Side-chain swaps in a nanobody against Halobacillus amidophosphoribosyltransferase

The starting design is a 116-residue nanobody that sits against helices and neighboring loops of its target, amidophosphoribosyltransferase from Halobacillus. Every structure and outcome here is a model's prediction, not an experimental finding.

Target, possibly one domain of the enzyme: MRTCEDCRRWHDTNPHLLENNTSVYQYNAAAKELVARWKYRGDYILLQALKNDVQEKWVKKGMKGQMLVTVPLSVEREKERGFNQSEAIIHLLGEKPVQLFERTHNEKQSKKGKKERMLAENPFKLIEPISSPVVIVDDIYTTGRTVRHMASLLRKNGCPSVSSFTIFR

Starting design: EVKLVESGGGLVQPGGSLRLSCAASGSLSNFLFMGWYRQTPGKQRDLVADINSQGSTFYGDSVKGRFTISRDNTKNTVYLQMNSLKPEDTAVYYCYGINRNINLYWGQGTQVTVSS

Here is the predicted structure of the unmutated complex.
């Protein structure tokens, strides 16, 4: 199991932020190639090819009907790319995406001194509080930094539990 | 268990043609993508071309218009027709495949040399 220093620090400091992560596939060399093709070529056929496995995992884990929250792209990146990976996955599940977050301008500034800024600076802004359980959907779970930053804001603003669902980990 | 076996490499003069074959030990329907990378000494592997299970193709910029990838499901084989070959095309060509279980398979590589 890969455990980075940032991952360990997050877990030790905030053990209750994220209830769990459910993923469909291991993030291996093949997964890296697939994600690159999706990101680089916008190849929706790739996601459709994985549809049955992704839907089956979603249903088997009893997650159907939960509130699915997207991971936002910046406005600039969204116009440049033309789609949001998180949103595409939620549509693949046959569910409705809920947008509760936007990225802040501070993400560009936060890359400076990342060690000092990781726990003190959150690249997300919560648009609306939610008092019901939430599942954050993303393509890859690596360190869990993205999901834990979002979970922190949700938990501080009334959300009783946060889980994540990703294609790869 | 799954094997990819390449053939068709060799020495060819500039402007000439070669056809590479990649035979899979199992059904091509089990692969999301099959295709070819190439590698020159000291450089990273470059994607040459691939083809998905529905027949949709992709080509790297340097080979577009000169190379054609195709598949024959009855023979479980993917072909790379390489026309108008240039010295820059000299490389080891690797067949690859990514199956539905998200596993990556590589062939052994076949040398293509374009020289007068």
């Amino acid at each position: 199991m890969r455990t980075c220093e940032d991952c360990r620090r997050w877990h030790d400091t905030n053990p209750h932020l994220l209830e769990n992560n459910t993923s469909v596939y291991q993030y291996n060399a093949a997964a890296k190639e697939l994600v690159a093709r999706w990101k680089y070529r916008g190849d929706y056929i790739l996601l459709q090819a994985l549809k049955n496995d992704v839907q089956e995992k979603w249903v088997k884990k009893g997650m159907k009907g939960q509130m699915l929250v997207t991971v936002p792209l910046s406005v600039e990146r969204e116009k440049e790319r033309g789609f949001n990976q998180s949103e595409a996955i939620i549509h693949l599940l046959g569910e409705k995406p809920v947008q509760l977050f936007e990225r802040t301008h501070n993400e560009k500034q936060s890359k400076k001194g990342k060690k000092e800024r990781m726990l003190a600076e959150n690249p997300f802004k919560l648009i609306e509080p939610i008092s019901s359980p939430v599942v954050i959907v993303d393509d890859i779970y690596t360190t869990g930094r993205t999901v834990r930053h979002m979970a922190s804001l949700l938990r501080k603003n009334g959300c009783p539990s946060v889980s994540s669902f990703t294609i790869f980990r | 268990e799954v094997k990819l076996v390449e053939s068709g490499g060799g020495l060819v003069q500039p402007g000439g043609s070669l056809r590479l074959s990649c035979a899979a030990s199992g059904s091509l329907s089990n692969f999301l993508f099959m295709g070819w990378y190439r590698q020159t000494p000291g450089k990273q592997r470059d994607l040459v071309a691939d083809i998905n299970s529905q027949g949709s193709t992709f080509y790297g910029d340097s080979v577009k218009g000169r190379f054609t990838i195709s598949r024959d499901n009855t023979k479980n084989t993917v072909y790379l027709q390489m026309n108008s070959l240039k010295p820059e095309d000299t490389a080891v060509y690797y067949c690859y495949g990514i199956n539905r279980n998200i596993n990556l398979y590589w062939g052994q590589g076949t040398q293509v040399t374009v020289s007068s």

Numbering runs sequentially along each chain, not by an antibody scheme. The binder's L32 and F33 in CDR1, with I98, I102 and L104 in CDR3, cover a largely nonpolar surface around target A30, L34, L46 and L50. In CDR2, D50 pairs with target R37 and R41, while framework Y37 hydrogen-bonds to target E33. Every swap is made in the best binder so far, called the template.

The first design combines D50Q and F58V in CDR2. D50 forms salt bridges with target R37 and R41, and F58 rests against that same R41. As a result of these swaps, much predicted affinity is lost. The model cannot place the binder reliably. Removing both a charge and an aromatic ring beside the arginines may be responsible.

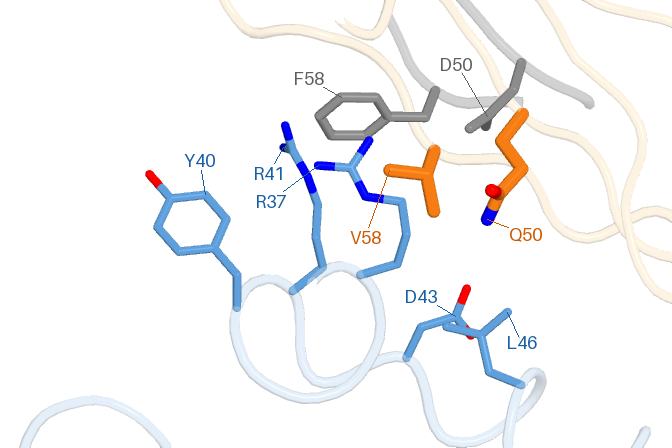
D50Q and F58V near target R37 and R41, with old side chains gray, new ones orange and target residues blue. The close-ups each come from a single predicted structure, whose polar contacts are dashed; only those that persist from model to model count as bonds in the text.

The next design carries L32P and N103L. L32 lies against target L50, while N103 in CDR3 grazes target N28 and A30. Versus the template, this variant is predicted to be a far weaker binder. No dependable pose emerges. Proline may distort CDR1, although its effect is not isolated.

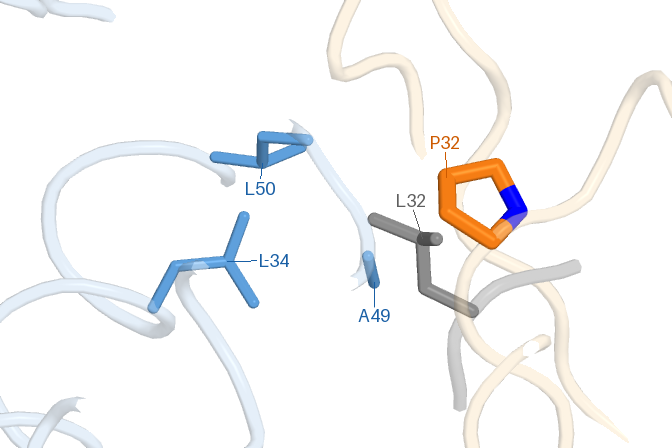
L32P near target L34, A49 and L50.

L32Y and F33K alter neighboring CDR1 residues, where L32 touches target L50 and F33 covers target L34 and L46. The model estimates that the pair sharply diminishes binding. The binder's placement becomes uncertain, perhaps because lysine is costly to bury among leucines or tyrosine crowds the site.

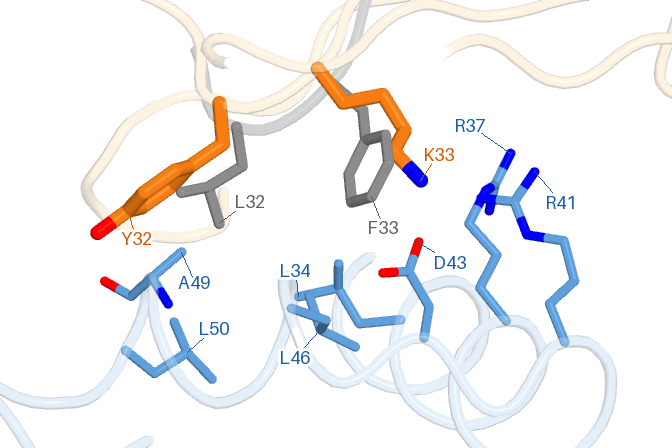
F33K and L32Y laid onto the earlier pose, near target L34, L46 and L50.

D50E lengthens the acid that pairs with target R37 and R41, and S53V replaces a CDR2 serine with no lasting contact. With these swaps, predicted affinity is gained, and this design becomes the template. E50 bridges only to target R37, while V53, F33 and N52 all meet target A49. Binder Q54 trades target I45 for a hydrogen bond to the backbone of target Q48, and Y96 loses its bond to target R37. The added packing may outweigh the lost polar contacts.

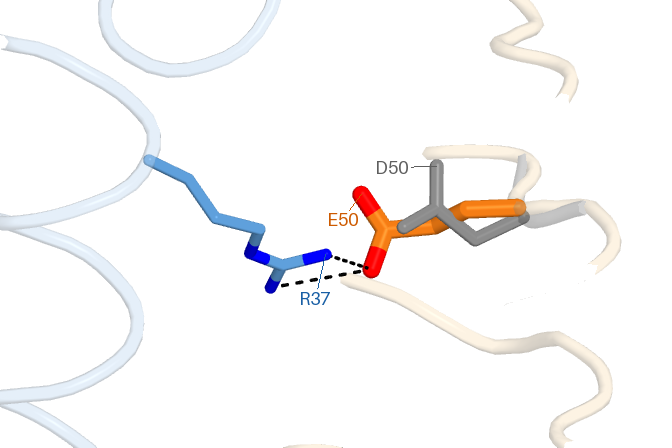
D50E beside target R37, with the old binder laid onto the new pose.

Next come F33L and N103Q. F33 now spans target L34, L46, A49 and L50, and N103 just brushes target N28. Against the template, this variant is predicted to be the stronger binder, so both swaps are kept. L33 settles on target I45 and L46, and Q103 holds no regular contact. Binder F58 gains target I45, while I102 leaves target L34. A smaller nonpolar residue may fit position 33 better, but the credit could belong to either swap.

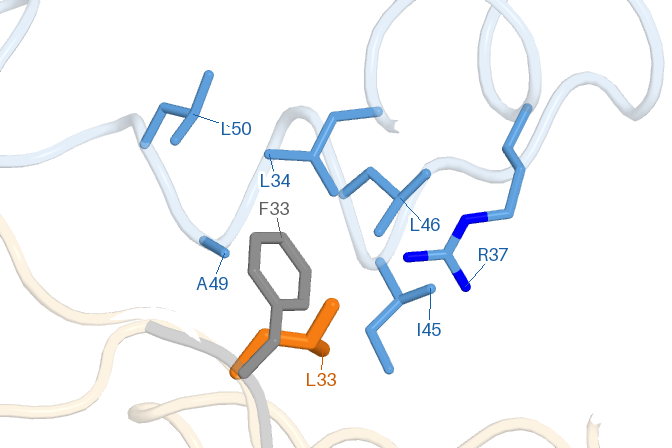
F33L among target L34, I45, L46 and A49.

E50K, Y96S and I102V arrive together. E50 pairs with target R37, which Y96 only skims. I102 nestles among target Y25, A30, A31 and F168, with a backbone hydrogen bond to target N28. The model estimates that binding falls steeply, and it offers no trustworthy pose. Lysine facing arginine probably brings repulsion, and the smaller CDR3 residues may sacrifice packing.

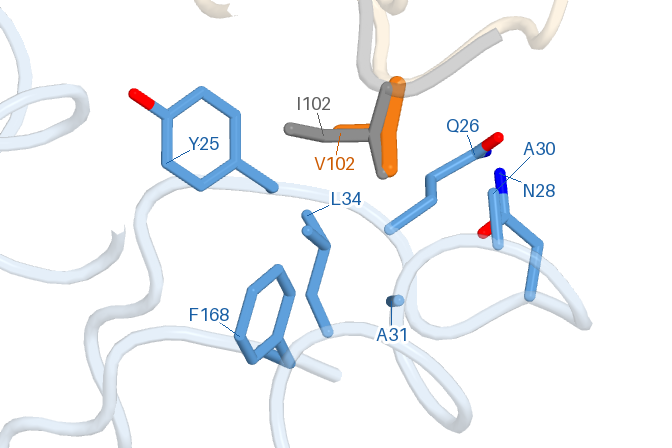
I102V laid onto the earlier pose, near target Y25, A30, A31 and F168.

Another design pairs E50D with Q103K. E50 bridges to target R37 but lies near the like-charged target D43, and Q103 has no stable partner. Predicted affinity is neither clearly gained nor lost, so the template stays. The pose shifts, with D50 keeping the bridge and K103 grazing target A30. Binder L32 reaches target L34, and Y37 and N52 hydrogen-bond to target E33 and D43, respectively. These gains may be offset as L33 leaves target I45 and L46 and N52 loses a bond to the backbone of target I45.

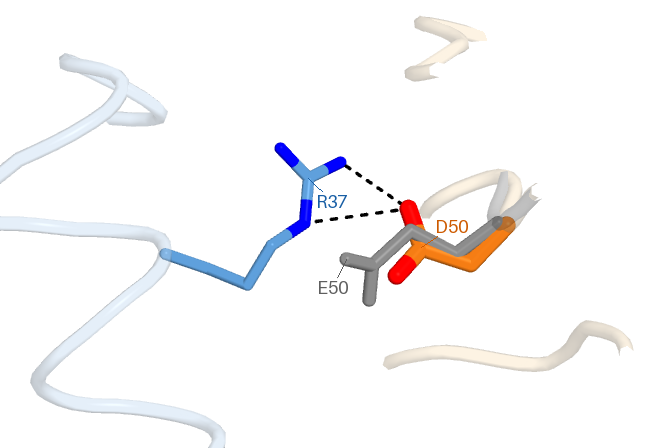
E50D beside target R37, with the old binder superposed on the new pose.

E50D is then combined with Q54G. E50 again starts out paired with target R37, while Q54 in CDR2 bonds to the backbone of target Q48. Versus the template, this variant is expected to bind more strongly, and it takes over. The pose shifts with much the same exchange of contacts, and L33 also meets target R37. D50 keeps the bridge, and G54 lightly touches target I45. Since both designs contain E50D, the difference suggests that glycine eases the shifted fit or that K103 cancels a benefit.

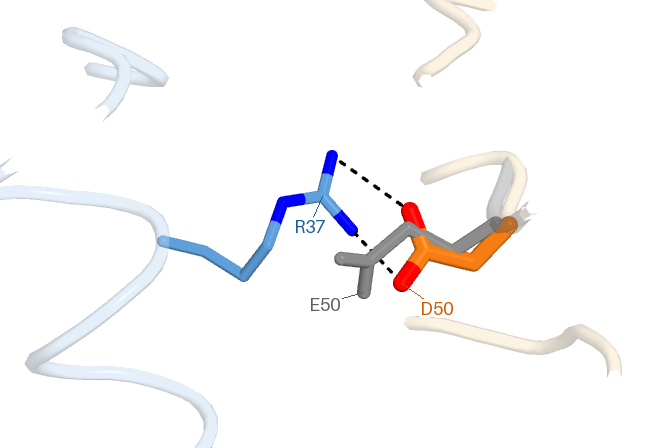
E50D and target R37, with the old binder placed on this design's pose.

F58G removes the ring lying against target R41, while N99T and N101R change CDR3 residues without steady partners. The model estimates that the trio boosts binding, and all three enter the template. G58 scarcely reaches target R41, and T99 and R101 remain unengaged. However, D50 regains its bridge to target R41, framework L47 meets target R37, and L33 meets target L34. Losing the ring may let the binder settle around the arginines, though indirect CDR3 effects are also possible.

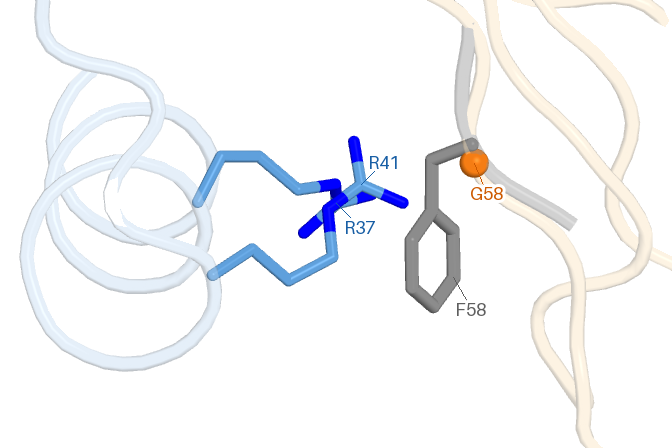
F58G near target R37 and R41.

N52L and L104W follow. N52 in CDR2 hydrogen-bonds to target D43 and touches target I45, while L104 covers target A29 and A30. As a result of the swaps, a large share of predicted affinity is lost. L52 lies against target R41 and D43, and W104 against target A30 and E33. Despite gains near target A49 and L50, binder L33, L47 and Y96 lose their contacts with target R37. Leucine cannot replace the side-chain hydrogen bond, and tryptophan may be too bulky.

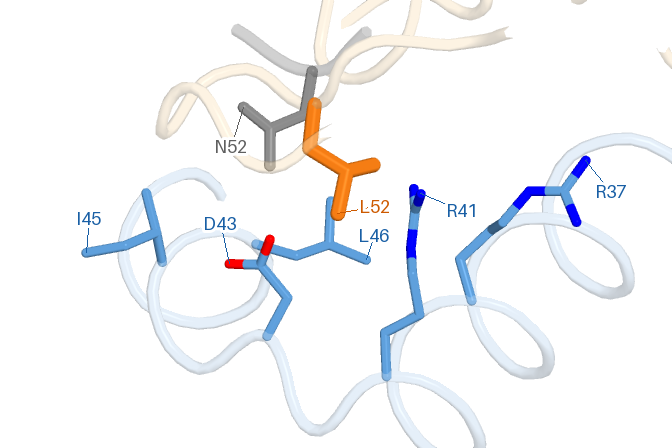
N52L near target R41, D43 and I45.

R100M and L104F both fall in CDR3, where R100 brushes target A49 and L104 rests on target A29 and A30. This variant is predicted to bind about as well as the template and is not kept. M100 makes only glancing contacts, F104 adds target E33 to the alanines, and L32 gains target L50. Position 104 seems to tolerate phenylalanine, but extra contact need not improve a design.

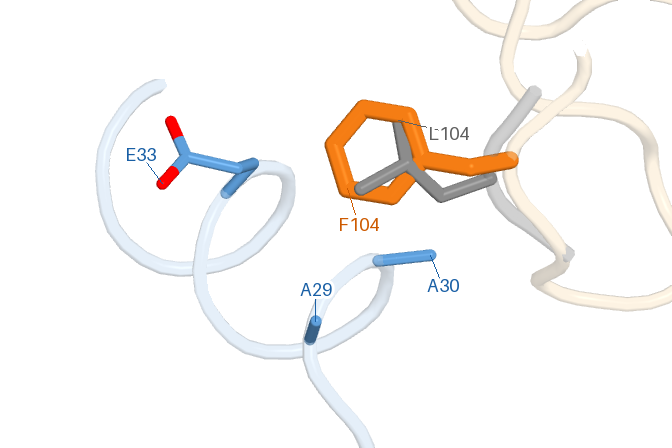
L104F beside target A29, A30 and E33.

The next swaps are N52T and I102M. N52 bonds to target D43, and I102 sits among target Y25, A30, A31, L34 and L50. The model estimates that they greatly diminish binding. T52 touches target I45 and A49 without that bond, while M102 keeps most of its neighbors and reaches target F168. Binder D50 loses its bridge to target R41, Y96 its bond to target R37, and L104 its contact with target A29. Either swap may unsettle the wider interface.

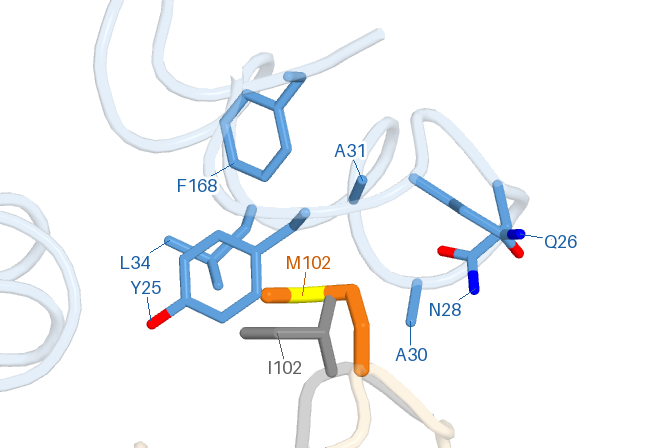
I102M among target Y25, N28, A31, L34 and F168.

N52S, V53S and Q103N are tried together. N52 engages target D43 and I45, whereas V53 only grazes target I45 and Q103 target A30. Versus the template, this variant is expected to bind far more weakly. S52 merely skims target D43, I45 and L46, S53 has no lasting contact, and N103 still grazes target A30. Serine may be too short to preserve the hydrogen bond from position 52.

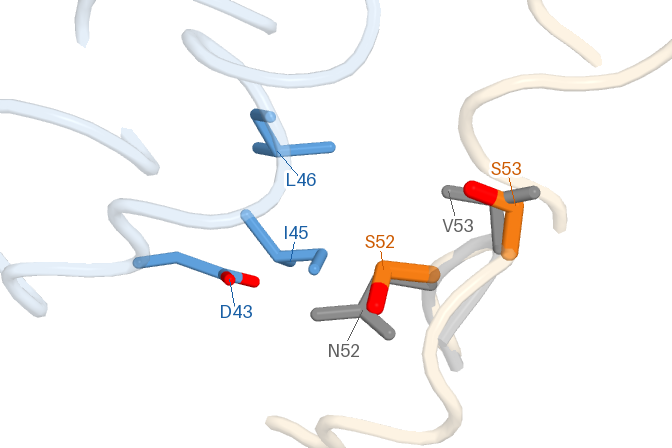
N52S and V53S near target D43, I45 and L46.

D50F, N52G and V53M rework CDR2, where D50 bridges target R37 and R41, N52 bonds to target D43, and V53 brushes target I45. With these swaps, predicted affinity is lost. F50 lies against both arginines, G52 disengages, and M53 meets target I45 and A49. Binder Y96 moves its hydrogen bond from target R37 to target E33. The new packing probably repays only part of the lost polar pairing.

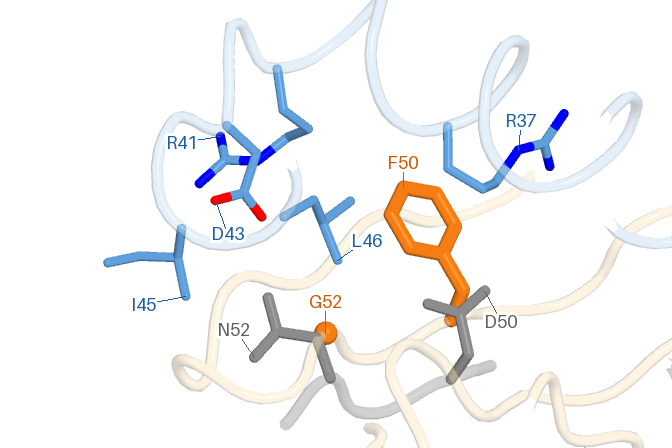
D50F and N52G near target R37, R41 and D43.

L32D and I98L change two residues that touch target L34, with I98 also meeting target A30 and E33. The model estimates a large drop in binding and cannot settle on a pose. Burying aspartate against leucine is a plausible cause, though the altered branching at position 98 may contribute.

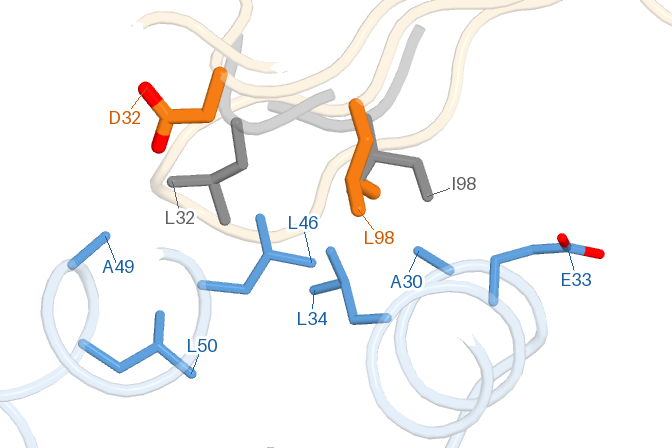
I98L and L32D laid onto the earlier pose, near target A30, E33 and L34.

L33F and D50E restore residues from earlier templates. L33 currently rests on target L34 and R37, and D50 pairs with target R37 and R41. As a result of these swaps, predicted affinity falls sharply. No reliable pose remains. Both residues were accommodated before, so the shifted interface may leave less room for larger side chains.

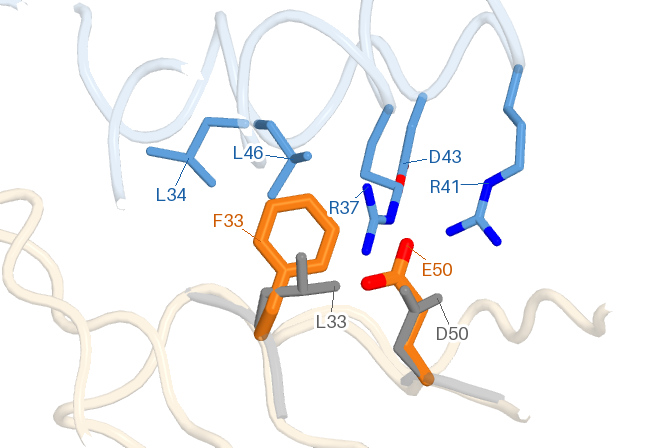
L33F and D50E laid onto the earlier pose, near target L34, R37 and R41.

The best design is therefore the template reached with F58G, N99T and N101R, which also carries F33L, S53V, Q54G and N103Q. It is predicted to bind far better than the start, with a confidently modelled interface.

Final design: EVKLVESGGGLVQPGGSLRLSCAASGSLSNFLLMGWYRQTPGKQRDLVADINVGGSTGYGDSVKGRFTISRDNTKNTVYLQMNSLKPEDTAVYYCYGITRRIQLYWGQGTQVTVSS

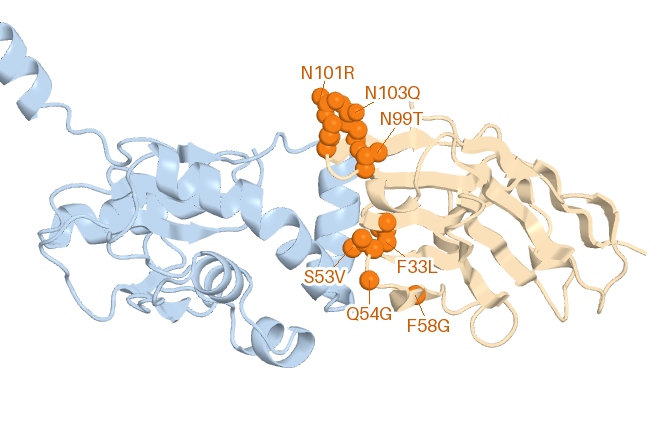
The final complex, with the target pale blue, the binder pale orange and side chains that differ from the start as orange spheres.

Against this target, the predictions favor a closely fitted polar cluster beside a nonpolar patch. The binder's short acid D50 pairs with target R37 and R41, and the amide of N52 bonds to target D43. Binder Y37 and Y96 bond to target R37, with Y37 also reaching target E33. Aliphatic side chains at binder positions 32, 33, 98, 102 and 104 cover the surface around target A30 and L34, and glycine suits positions 54 and 58.

The predictions disfavor designs that remove the acid at 50, replace N52, put charge at 32 or 33, or enlarge 33 and 50 together in the final pose. Because the swaps come in groups, each single-position preference remains an inference.